# Editing a minibinder against a GIY-YIG nuclease

The target is a GIY-YIG nuclease family protein from Alcanivoracaceae, and the binder is a 71-residue minibinder. All structures here are predicted, and every change in binding is a computer's assessment of those structures, not a measurement.

Target sequence: MAESAPNYYVYIVTNRYHSVLYTSVARDLRRRVADHRKISEETFTGREGCKKLVYYQGTEYAHEALHLEQRIKTASRLKKIQMINELNPSWRDLSLDVPARNPKGR

Starting binder: PDLKARHDKNNRLYVRARLKSGEIIEKRFRVPKDLRKWSLVVAFPSPDEKLVYFLLENKYGEVHFVSYRLQ

A model of the two together, with the target as the first chain:
């Protein structure tokens, strides 16, 4: 059987100019990415046009997601760019790579 | 530690925690103004039991951790 799907994702979205790097956590990354594609003035990412998923990592536990999110958020912009470049050197939208939730993982 | 938490009607986050010492701590924290409409997903203590973290989520699926002093 496949491994359990992660319970949390820590991710970075950016705008088309790559000028804003927004780090956050999602429980359902596919849904969250879809919601980022909607323009909404009620959220920071909607106002900044942050629709492009350039980095993500999954984890099983909320405290691991917290630790990773804090590490990324406190990192310098240069360090965040380095992390993205290591995983996603073309800065392509990773939204199509996001794993489907395992329907057999009940 | 055993911990229960909820978002109450008065825009407060409630926690009741049984510390490893056996001590029971019960506290309420004011939700930051810009997070008041957000739902509580999960809460957990720091390893040293000095802090409690709450993961909040809005209607767009955005999530945010907030922390408060537990002791």
């Amino acid at each position: 059987m496949a491994e359990s799907a992660p319970n949390y994702y820590v991710y970075i979205v950016t705008n088309r100019y790559h000028s804003v790097l927004y780090t956050s956590v999602a429980r359902d990354l596919r849904r969250r990415v879809a919601d980022h594609r909607k323009i909404s003035e009620e959220t920071f990412t909607g106002r900044e046009g942050c629709k492009k998923l350039v980095y993500y990592q999954g984890t099983e536990y909320a405290h691991e997601a917290l630790h990773l999110e804090q590490r990324i958020k406190t990192a310098s912009r240069l360090k965040k760019i380095q992390m993205i470049n290591e995983l996603n050197p073309s800065w392509r939208d990773l939204s199509l790579d996001v794993p489907a939730r395992n329907p057999k993982g009940r | 530690p055993d911990l229960k938490a909820r978002h109450d009607k008065n825009n407060r986050l409630y926690v009741r925690a049984r510390l490893k010492s056996g001590e029971i701590i019960e506290k309420r924290f004011r939700v930051p103004k810009d997070l008041r409409k957000w739902s509580l997903v999960v809460a957990f203590p720091s390893p040293d039991e000095k802090l409690v973290y709450f993961l909040l989520e809005n209607k767009y699926g955005e999530v945010h951790f907030v922390s408060y002093r537990l002791q």

The site on the target combines strand residues (Y8, Y22 and S24 to A26), the loop residue R27 and two helical patches. One patch carries the charged R31, R32 and D35, while the other includes A62, H63, A65 and L66. The binder meets this surface mainly with its fourth, fifth and sixth strands.

Each mutant is made from the best design so far, which we call the baseline. Edits always refer to the binder.

## Mutant 1: Y60G, E62W and F65M

Introduced together, Y60G, E62W and F65M are a large setback for predicted binding. In the starting binder, the loop residue Y60 hydrogen bonds to the target's E42 and makes a backbone hydrogen bond with its R32. On strand 6, E62 forms a salt bridge with that arginine, and F65 rests on the target's V25 and L66.

The mutant has no reliable docked structure. It removes two aromatic rings and swaps a charge for a bulky indole, so the blame could lie in several places.

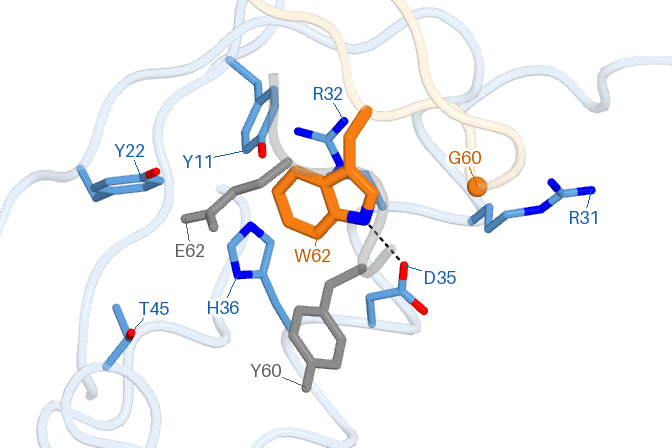
E62W and Y60G near the target's Y22, R31, R32 and D35, with old side chains in gray, new ones in orange and target residues in blue. Only one of the repeated predictions is pictured each time, with dashes for its possible hydrogen bonds; the description keeps to bonds found in a majority of the models.

## Mutant 2: E62A

With E62A, predicted binding comes out stronger than for the baseline. The glutamate lay against the target's R32 and T43 and paired with the arginine's charge, whereas alanine only grazes R32.

Lost contacts don't explain a gain. One possibility is that fitting a long, charged side chain here costs more than an exposed salt bridge repays. E62A is carried forward.

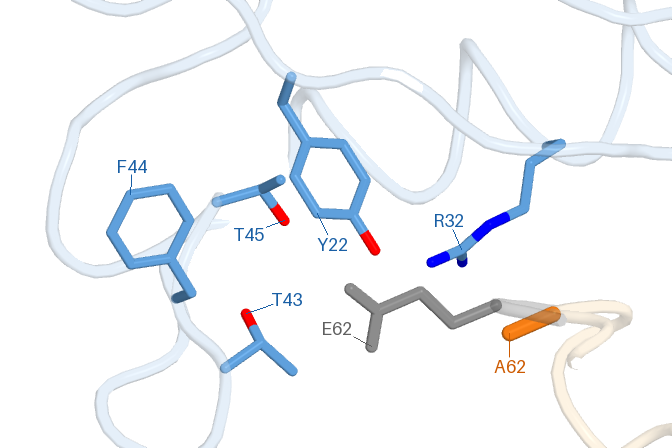
E62A beside the target's Y22, R32 and T43.

## Mutant 3: V41E, F44S and Y60L

After V41E, F44S and Y60L, predicted affinity falls far below the baseline. On strand 4, V41 leans on the target's R27, and F44 covers its A62, H63 and L66. Y60, in this baseline, only brushes the charged helix.

No convincing complex emerges. Glutamate might seem a good partner for arginine, but it replaces a nonpolar contact, and serine leaves little to cover the helical patch. Either could matter.

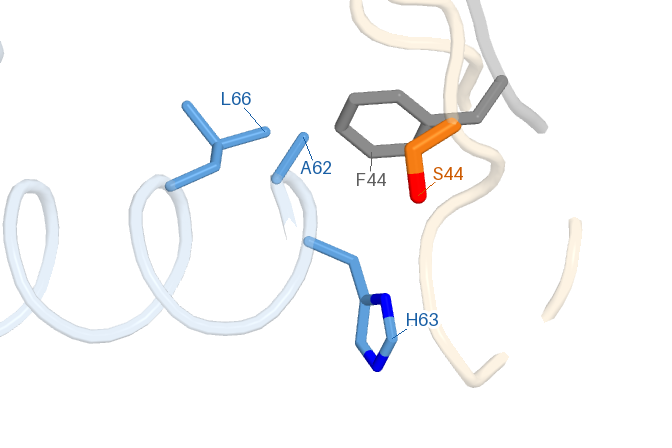
F44S opposite the target's A62, H63 and L66.

## Mutant 4: L55Y, Y60F and A62W

For L55Y, Y60F and A62W, modelled binding heads sharply downward. L55, on strand 5, sits against the target's Y8, while the binder's Y60 and A62 make only faint contact around R32.

Two of these edits add considerable bulk, and the mutant's placement becomes uncertain. Crowding is plausible, though we can't pin it on one residue.

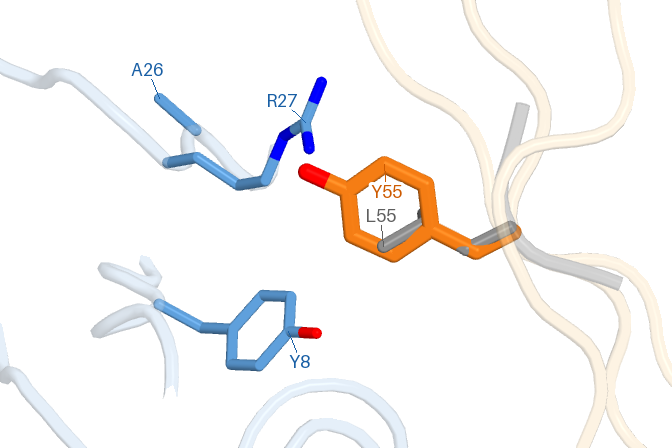
L55Y near the target's Y8, A26 and R27.

## Mutant 5: W38Y, Y60N and H64K

In this binder, W38Y, Y60N and H64K make a large improvement in predicted binding. Loop position 38 has no consistent contact with the target before or after. N60 skims the target's R31, R32 and D35, much as tyrosine did. On strand 6, H64 had no regular partner, and K64 now just reaches the target's Y22.

These small differences hardly account for the size of the gain. Small, neutral asparagine may suit the charged helix, and lysine offers a longer reach to a hydrogen bond donor, but the shares are unknown. All three edits join the baseline.

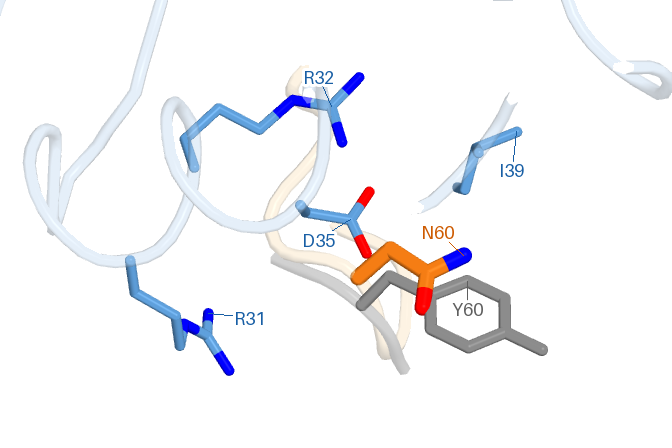
Y60N alongside the target's R31, R32, D35 and I39.

## Mutant 6: F44L and V63S

With F44L and V63S, binding is predicted to be much weaker than for the baseline. F44 lay across the target's A62, H63 and L66, and V63, on strand 6, pressed against the target's V25.

The model cannot place this mutant with confidence. Leucine lacks the broad ring, and serine brings a hydroxyl to a greasy contact, so two separate parts of the interface may suffer.

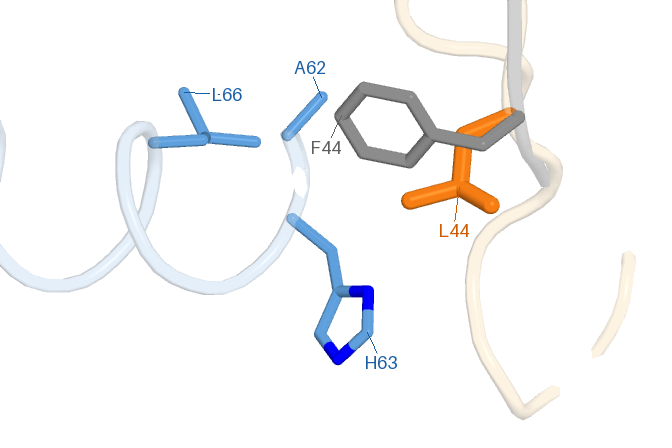
F44L, laid onto the earlier design's pose, by the target's A62, H63 and L66.

## Mutant 7: N60Y and A62L

Predicted affinity is diminished by N60Y and A62L. Yet both positions go from glancing contact to something firmer: Y60 makes a backbone hydrogen bond with the target's R32, and L62 settles against the same arginine.

The added contacts don't explain the loss. It does fit the idea that smaller side chains suit this corner, though the edits aren't separated. The binder keeps N60 and A62.

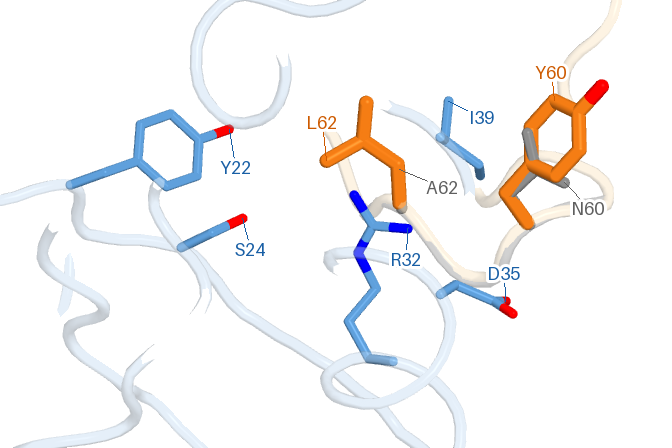
N60Y and A62L near the target's Y22, S24, R32 and D35.

## Mutant 8: F44V

F44V sends predicted binding steeply down. The ring's contacts with the target's A62, H63 and L66 give way to a complex with no dependable arrangement.

Because this edit stands alone, it shows that the prediction leans heavily on F44. Valine is hydrophobic and comfortable in a strand, so the likely shortfall is in reach and flat surface area. Losing this ring may also have contributed in mutants 3 and 6.

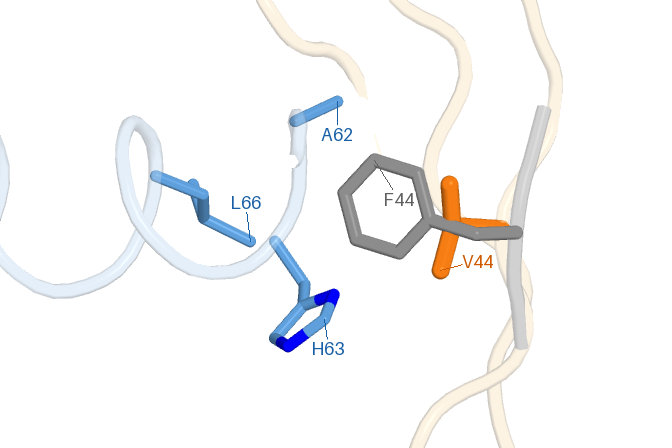
F44V, laid onto the earlier design's pose, facing the target's A62, H63 and L66.

## Mutant 9: E57R and V63S

Put into the baseline, E57R and V63S are a major setback for computed binding. E57, on strand 5, formed a salt bridge with the target's R27, and V63 contacted its V25.

No trustworthy pose remains. The charge reversal would put one arginine beside another, making repulsion a reasonable suspect, but the polar serine at 63 could also be responsible.

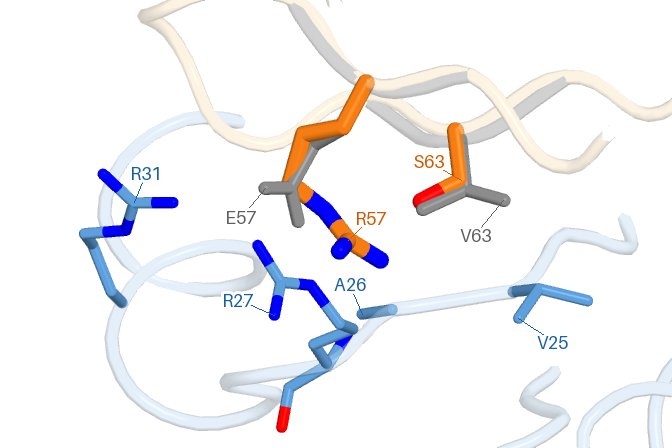
E57R and V63S, laid onto the earlier design's pose, near the target's V25, A26, R27 and R31.

## Mutant 10: L55F and G61D

With L55F and G61D, modelled binding comes out far weaker than for the baseline. L55 touched the target's Y8, and F55 extends to its V25 and A62 as well. G61, on strand 6, lay loosely by the target's V25, A26, R31 and R32, whereas D61 forms a salt bridge with R31.

These contacts look attractive and leave the drop unexplained. Perhaps the ring crowds the interface, or the backbone needs glycine's freedom as it leaves the loop.

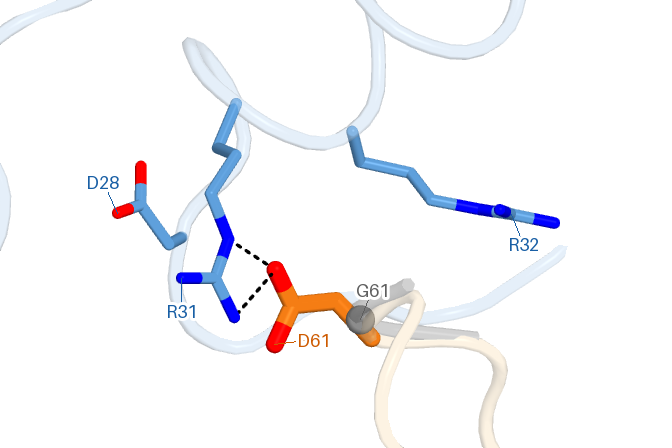
G61D among the target's D28, R31 and R32.

## Mutant 11: V41L, V42Q and V63T

With V41L, V42Q and V63T in place, expected affinity is greatly reduced. V41 rested on the target's R27, its strand neighbor V42 lightly touched the target's Y8 and A62, and V63 met V25.

The mutant finds no clear docking position. Threonine keeps valine's shape but adds a hydroxyl, and glutamine is polar too, so burying polar groups may be the cost. The longer leucine can't be excluded.

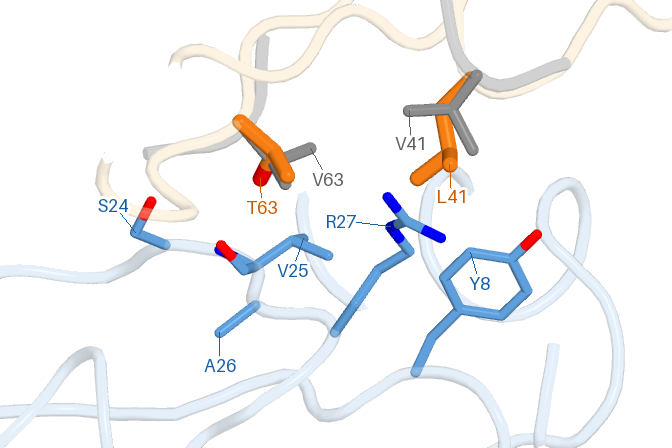
V63T and V41L, laid onto the earlier design's pose, near the target's Y8, V25, A26 and R27.

## Mutant 12: F44L and V63D

For F44L and V63D, the predicted direction of binding is strongly downward. The binder again gives up the ring that covered the target's A62, H63 and L66, and now also presents a charge to the target's V25.

Its pose is unresolved. A carboxylate is costly to strip of water beside a hydrocarbon side chain, but the change at 44 might be enough by itself.

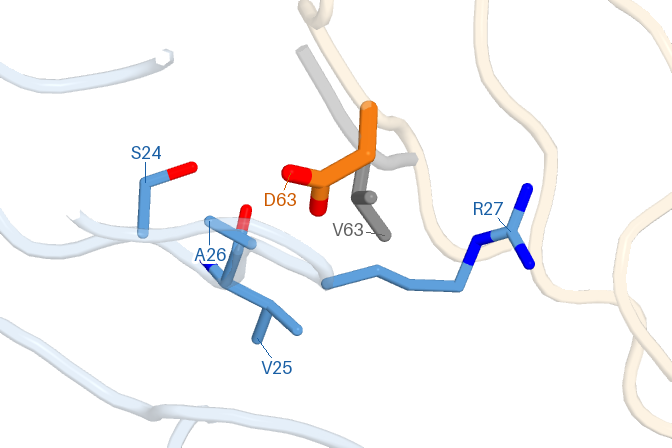
V63D, laid onto the earlier design's pose, beside the target's S24, V25, A26 and R27.

## Mutant 13: N60D and A62G

Introduced as a pair, N60D and A62G are a setback for predicted binding. Neutral N60 skimmed the charged helix, while D60 puts a negative charge close to the target's D35. G62 grazes the target's R32 just as alanine did.

Repulsion between the aspartates is the visible suspect, although glycine could also loosen strand 6.

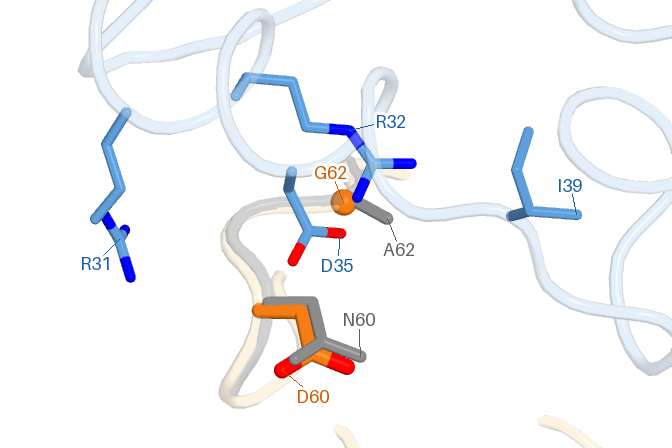
N60D and A62G near the target's R31, R32, D35 and I39.

## Mutant 14: L35K and V63A

With L35K and V63A, computed binding is stronger than for the baseline. Loop position 35 makes no lasting target contact as either residue. A63 keeps the contact with the target's V25, and next door the binder's K64 gains a hydrogen bond to the target's Y22.

A smaller nonpolar side chain may let strand 6 settle closer. That would fit the poorer predictions for mutants with polar serine, threonine or aspartate at 63, though none isolates the position, and L35K could contribute indirectly. Both edits are kept.

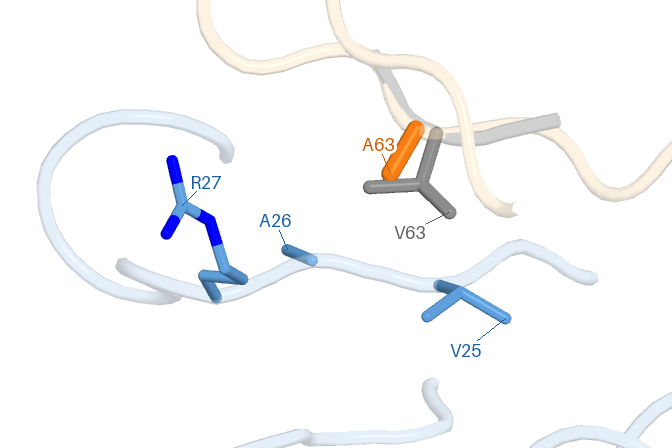
V63A against the target's V25, A26 and R27.

## Mutant 15: V42P

V42P leaves predicted affinity below the baseline. Valine made light contact with the target's Y8 and A62, while proline sits more firmly on that alanine and no longer reaches Y8.

Proline lacks a backbone NH and fits poorly within most strands. It may disturb strand 4, which carries both V41 and F44.

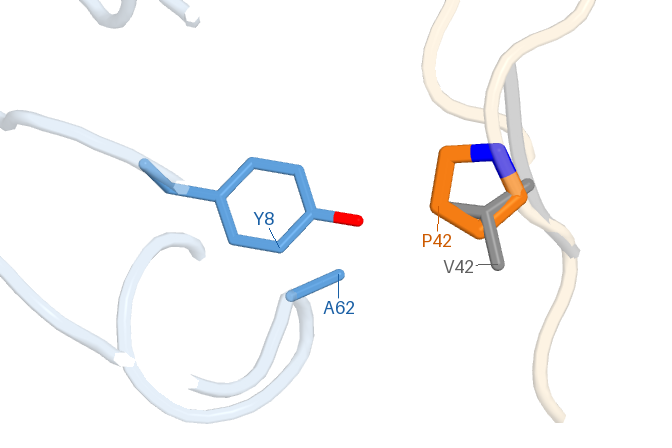
V42P near the target's Y8 and A62.

## Mutant 16: V42F and F44M

Modelled binding moves a long way down with V42F and F44M. V42 only brushed the target's Y8 and A62, while F44 spanned its A62, H63 and L66.

The resulting complex is too uncertain to read contacts from. Flexible methionine may be a poor stand-in for a flat ring, and a new ring two positions away does not rescue the prediction.

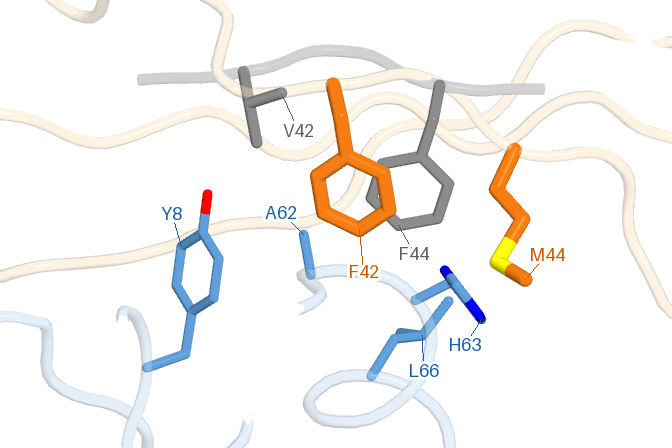
F44M and V42F, laid onto the earlier design's pose, by the target's Y8, A62, H63 and L66.

## Mutant 17: V41Q and F65V

Added to the baseline, V41Q and F65V are a severe setback for predicted binding. V41 leaned on the target's R27, and F65 bridged the target's strand and helix by touching V25, A65 and L66.

No credible pose is found. Valine is probably too short to span that gap, though the polar glutamine at 41 may share the blame.

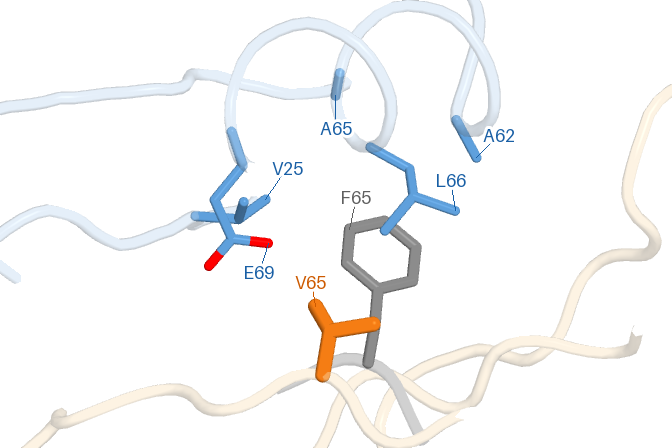
F65V near the target's V25, A62, A65, L66 and E69.

## What this target wants

The best design is mutant 14, which carries L35K, W38Y, Y60N, E62A, V63A and H64K. It has a confidently modelled interface and is predicted to bind far better than the starting binder.

Final binder: PDLKARHDKNNRLYVRARLKSGEIIEKRFRVPKDKRKYSLVVAFPSPDEKLVYFLLENKNGAAKFVSYRLQ

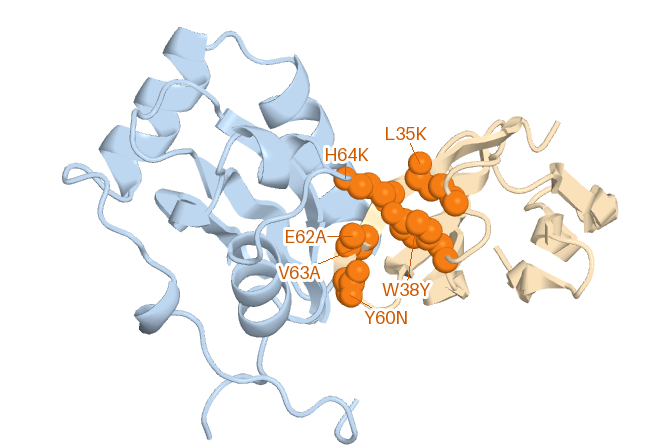
The final complex, with the target in pale blue, the binder in pale orange and side chains that differ from the start as orange spheres.

The predictions favor an aromatic core. The binder's F44 covers the target's A62, H63 and L66, and its F65 spans the target's V25, A65 and L66. The case for F44 is firmest, since it was changed alone. Binder residues Y53, never varied, and L55 extend the core onto the target's L66 and Y8, while V41 and the acidic E57 meet the target's R27.

Around that core, the predictions favor modest side chains on the binder: neutral N60 against the target's D35, glycine at 61, alanine at 62, and nonpolar A63 on the target's V25. The longer K64 supplies hydrogen bonds to the target's Y22 and S24. Most of these preferences are inferred from combined edits.

They argue against losing either phenylalanine and against proline at binder position 42. More tentatively, they disfavor polar groups at 41 and 63, bulk at 55 and 62, and like charges beside the target's R27 or D35. On this surface, an extra contact or salt bridge is no guarantee of stronger predicted binding.